The target is a MarR family transcriptional regulator from the Terrabacteria group. Its site is largely helical, with an exposed loop and neighboring strands.

Target sequence: MGTRLEDLPACPVETTLTLIGSKWQVLILRDLTVNGTMRFKELQRSIGRISQKVLTSNLRAMEGSGLVHREVFAEVPPRVEYSLTELGQTLAPVLDALRQWGESYRERLRKE

Starting antibody Fv: VH: EVQLVQSGAEVKKPGESLKISCKGSGYTFTSVPIGWVRQMPGKGLEWMGIIYPRLGKTRYSPSFQGQVTISADKSISTAYLQWSSLKASDTAMYYCARTGERLIWYPAFQYWGQGTLVTVSS VL: QSVLTQPPSVSGAPGQRVTISCTGSSSKVGPVFFVHWYQQLPGTAPKLLIYGNNKRPSGVPDRFSGSKSGTSASLAITGLQSEDEADYYCQSYISRRSLFVFGGGTKLTVL

All structures and binding outcomes here are computed, not measured. Antibody residues carry H: or L: for the heavy or light chain, target residues have no prefix, and numbering is sequential along each chain. Each mutant is made from, and compared with, the baseline, the best design so far.

## Mutant 1

H:P107L with L:F33T appears neutral for predicted binding. H:L107 only grazes T33, where the proline packs. L:T33 trades packing on E86 for a hydrogen bond to its backbone and contact with Q89 and T90. Gains and losses may cancel, and neither mutation is kept.

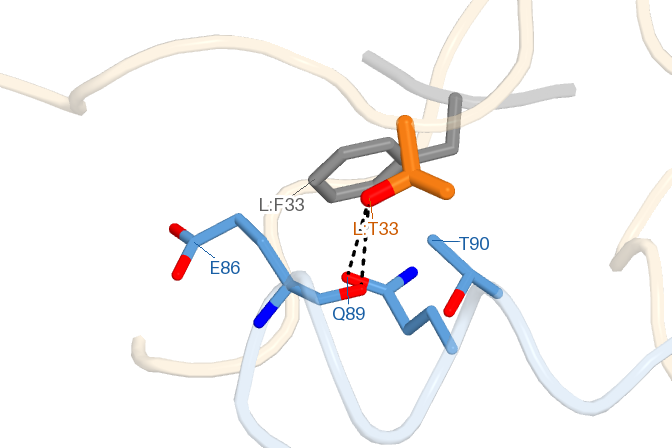
L:F33T near target E86, Q89 and T90, with the old side chain gray, the new one orange and target residues blue. Dashes in these pictures mark polar contacts in a single prediction; the text goes by what most predictions agree on, which may be fewer bonds.

## Mutant 2

H:R102D is worth a look, because it reverses a charge without moving predicted binding. The arginine forms a salt bridge with E103 and a backbone hydrogen bond to R99, whereas aspartate scarcely reaches D96 and R99. Removing a positive charge beside R99 may offset those losses. The baseline stands.

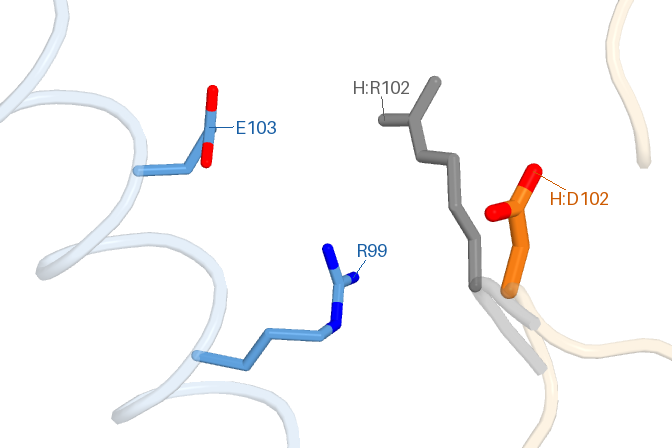
H:R102D with target R99 and E103.

## Mutant 3

Predicted binding for H:W105F with L:F33Y seems level with the baseline. H:F105 loses L29 but still packs against R30, T33, A92, L95 and D96, so a smaller aromatic ring may suffice. L:Y33 keeps the E86 contact and adds T90. The pair is not carried forward.

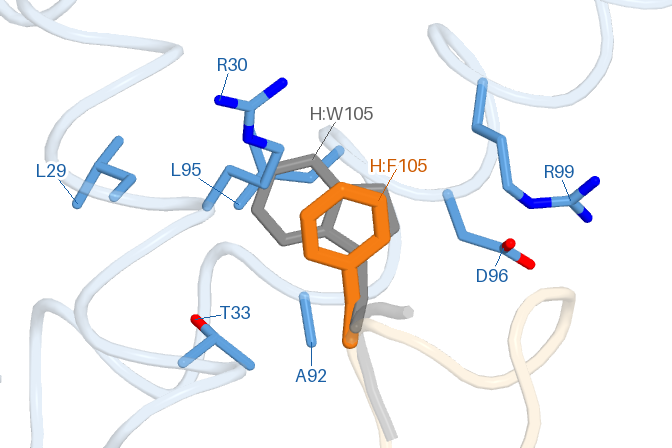
H:W105F among target L29, R30, T33, A92, L95, D96 and R99.

## Mutant 4

In the model, L:S95N appears to boost binding. The serine lies against Q89 and makes a backbone hydrogen bond to T37. Asparagine packs against L84 and hydrogen-bonds to the backbones of L32 and L84, plausibly because its amide reaches groups a short hydroxyl cannot. L:V32 also gains contact with E86 and T90. This mutant becomes the baseline.

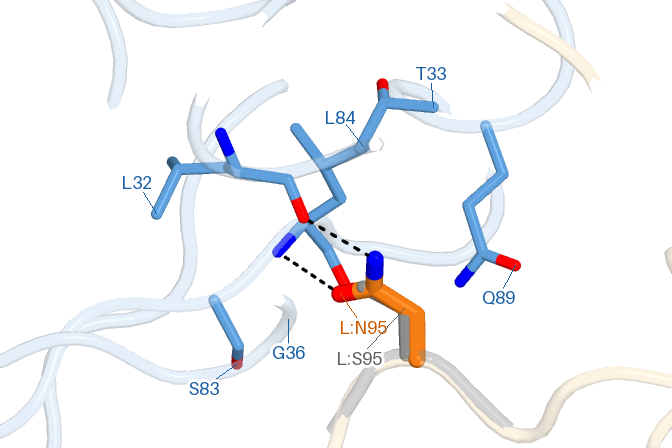
L:S95N with target L32, T33, G36, S83, L84 and Q89.

## Mutant 5

L:Y93F deserves a look, because it improves predicted binding. A hydrogen bond to the G36 backbone gives way to ring packing on the same residue. Glycine leaves its backbone accessible to a flat ring, and the hydroxyl may cost more to strip of water than its bond repays. The mutation is kept.

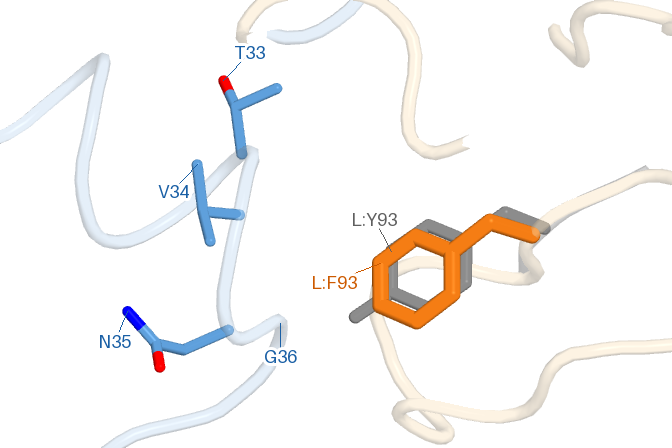
L:Y93F beside target T33, V34, N35 and G36.

## Mutant 6

Computed binding strength for H:W105N seems lower than for the baseline. Tryptophan spans V26, L29, R30, T33, A92, L95 and D96, while asparagine holds only L95, through packing and a hydrogen bond to its backbone. H:P33 and H:Y52 also lose their packing on V34. A small polar group probably leaves this pocket between helices underfilled. Tryptophan stays.

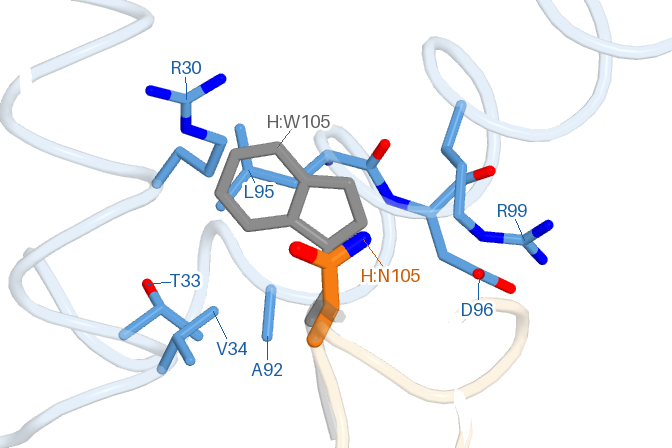
H:W105N among target R30, T33, V34, A92, L95, D96 and R99.

## Mutant 7

Per the run, L:F33V with L:F34Y appears to boost predicted binding. L:F33 has no stable contact in this baseline, but valine settles against E86 and Q89. L:Y34 retains A92, exchanges P93 for Q89 and hydrogen-bonds to the Q89 backbone. A closer fit around Q89 may explain the gain, though neither mutation can be credited alone. Both enter the baseline.

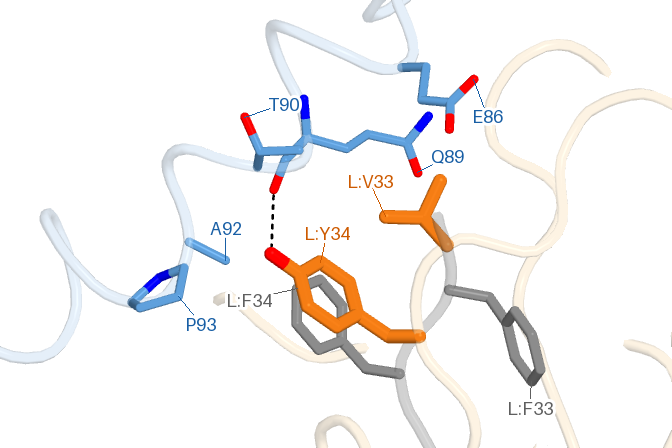
L:F33V and L:F34Y with target E86, Q89, T90, A92 and P93.

## Mutant 8

L:S98A with L:L99I is worth noting, because it leaves modelled binding unchanged. Alanine rests on G36, giving up the serine's hydrogen bonds to the N35 and T37 backbones. A new bond from H:R59 to the N35 backbone may compensate. Neither L:L99 nor L:I99 makes lasting target contact. The pair is set aside.

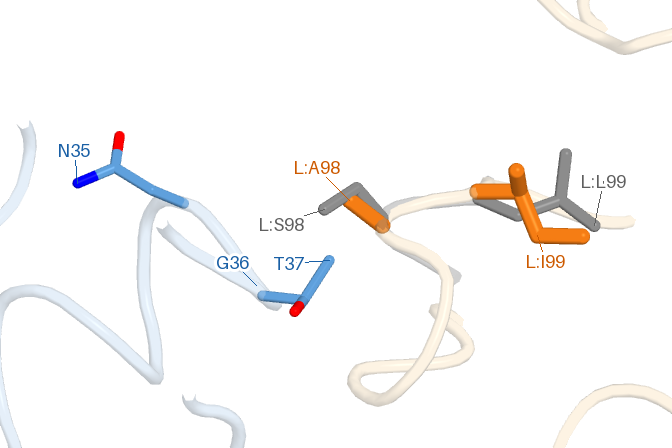
L:S98A and L:L99I with target N35, G36 and T37.

## Mutant 9

Predicted affinity for H:R102G with L:S98A seems level with the baseline. Glycine loses the E103 salt bridge and the R99 hydrogen bond, but also removes the like-charge pairing with R99. L:A98 merely brushes N35, G36 and T37, and H:R59 again picks up the N35 backbone. The lost bonds may be worth little overall. Neither mutation is kept.

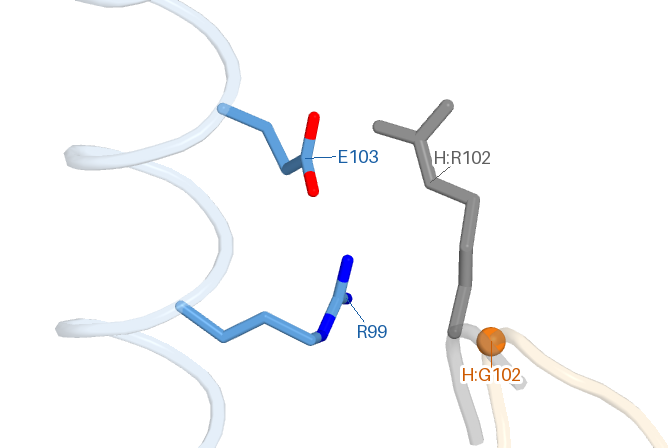
H:R102G with target R99 and E103.

## Mutant 10

In the model, L:N95M appears to compromise binding. Methionine packs against T33 and Q89 and retains a backbone hydrogen bond to T37, but loses the bonds to L32 and L84. Since both serine and methionine fare worse than asparagine, the position seems to need a polar group with suitable reach. Asparagine stays.

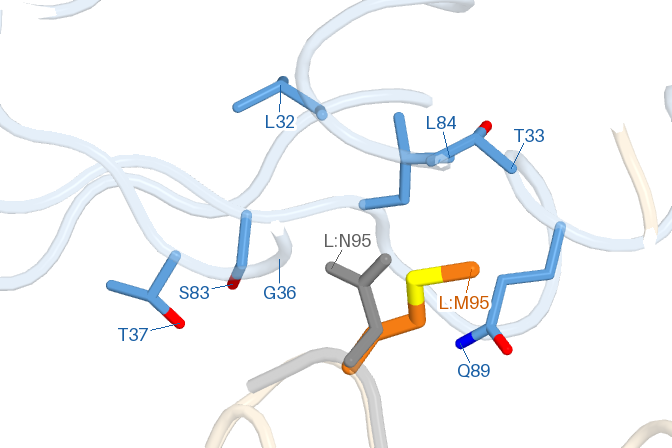
L:N95M with target L32, T33, G36, T37, S83, L84 and Q89.

## Mutant 11

L:R96Q merits a look, because it doesn't move predicted binding. Glutamine gives up the E71 salt bridge, keeps H69 and adds packing on S83. Either the bridge contributes little or the new contact makes up for it. The baseline is unchanged.

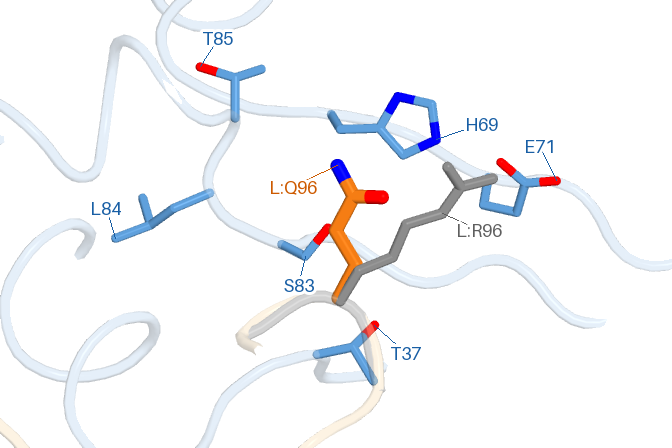
L:R96Q with target T37, H69, E71, S83, L84 and T85.

## Mutant 12

Computed binding for L:S98A alone seems level with the baseline. The serine's bonds to N35 and T37 again give way to glancing contact, while H:R59 bonds to the N35 backbone. This suggests the hydroxyl is dispensable, in agreement with the paired mutants. With no gain, serine remains.

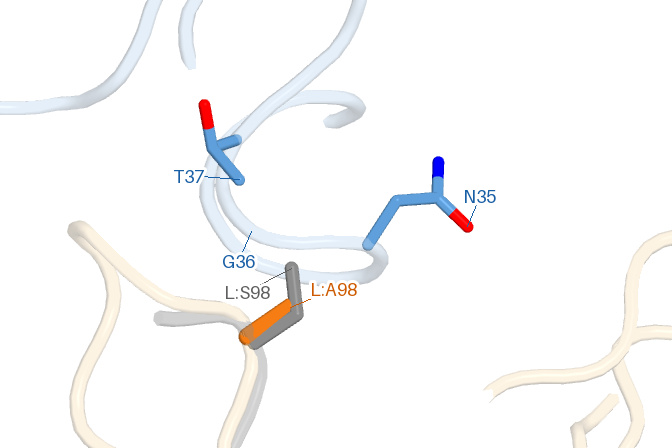
L:S98A beside target N35, G36 and T37.

## Mutant 13

Per the run, H:R102S appears neutral for predicted binding. Serine preserves the backbone hydrogen bond to R99 and sheds both charge interactions. As with aspartate and glycine, the result suggests that arginine's attraction to E103 roughly balances its repulsion from R99. The mutation is not kept.

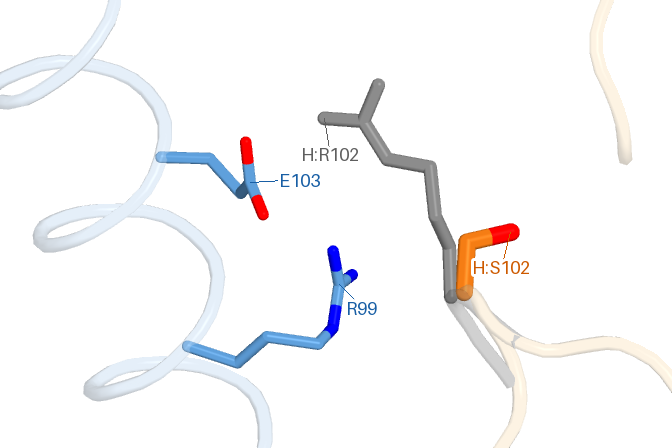
H:R102S with target R99 and E103.

## Mutant 14

L:Y34F with L:F93Y is worth a look, because it impairs predicted binding. L:F34 packs against Q89, A92 and P93 but loses the bond to the Q89 backbone. L:Y93 regains its bond to G36 while still packing there. Both mutations undo earlier changes, and their shares cannot be separated, but where a hydroxyl sits seems to matter. The baseline holds.

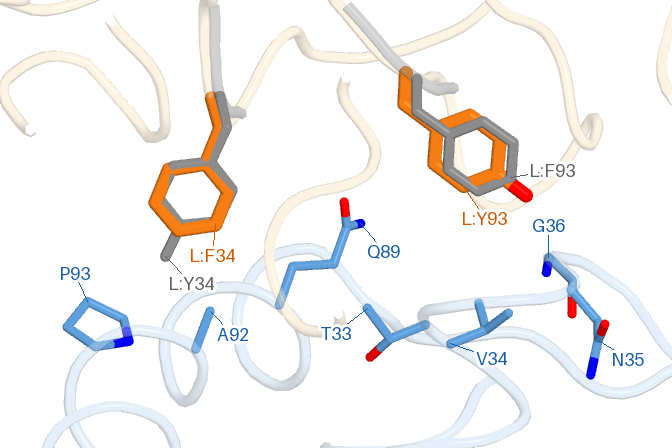
L:Y34F and L:F93Y with target T33, V34, N35, G36, Q89, A92 and P93.

## Mutant 15

Modelled binding strength for H:Y106L with H:P107S seems level with the baseline. The tyrosine's packing on A92 and D96 shrinks to a light touch on A92, and serine only skims T33, where proline packs. H:W105 gains contact with V34 and a hydrogen bond to D96, which may compensate. Neither mutation is carried forward.

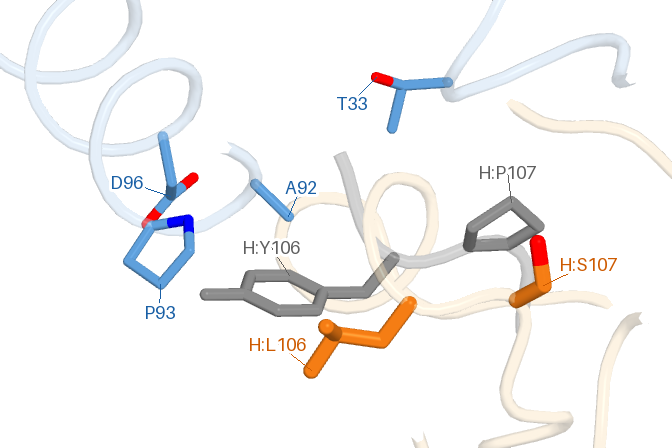
H:Y106L and H:P107S with target T33, A92, P93 and D96.

## Final design

The best design is mutant 7, which carries L:F33V, L:F34Y, L:Y93F and L:S95N. It is predicted to bind far better than the start, and its interface is modelled with confidence.

Final sequence: VH: EVQLVQSGAEVKKPGESLKISCKGSGYTFTSVPIGWVRQMPGKGLEWMGIIYPRLGKTRYSPSFQGQVTISADKSISTAYLQWSSLKASDTAMYYCARTGERLIWYPAFQYWGQGTLVTVSS VL: QSVLTQPPSVSGAPGQRVTISCTGSSSKVGPVVYVHWYQQLPGTAPKLLIYGNNKRPSGVPDRFSGSKSGTSASLAITGLQSEDEADYYCQSFINRRSLFVFGGGTKLTVL

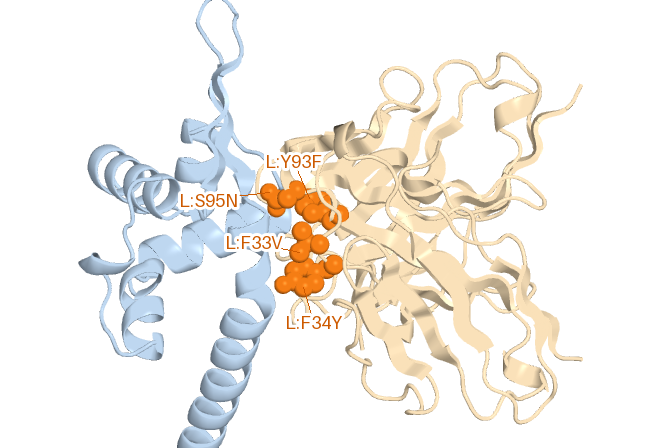
The final complex, with the target pale blue, the binder pale orange and side chains that differ from the start as orange spheres.

## What the target wants

The predictions favor an aromatic side chain at H:105, filling the space between the helices bearing R30 and L95, and asparagine at L:95, bridging the L32 and L84 backbones. They also favor phenylalanine at L:93 against G36, and the pairing of L:V33 with L:Y34 around Q89. H:Y52, H:R54 and H:K57 contact V34, S46 and E42 respectively, but their importance is untested.

H:102, L:96 and L:98 tolerate the substitutions tried, even at the cost of salt bridges or hydrogen bonds, and H:106 and H:107 tolerate a joint change. The predictions argue against a small polar residue such as asparagine at H:105, a nonpolar one such as methionine at L:95, and moving the ring hydroxyl from L:34 to L:93.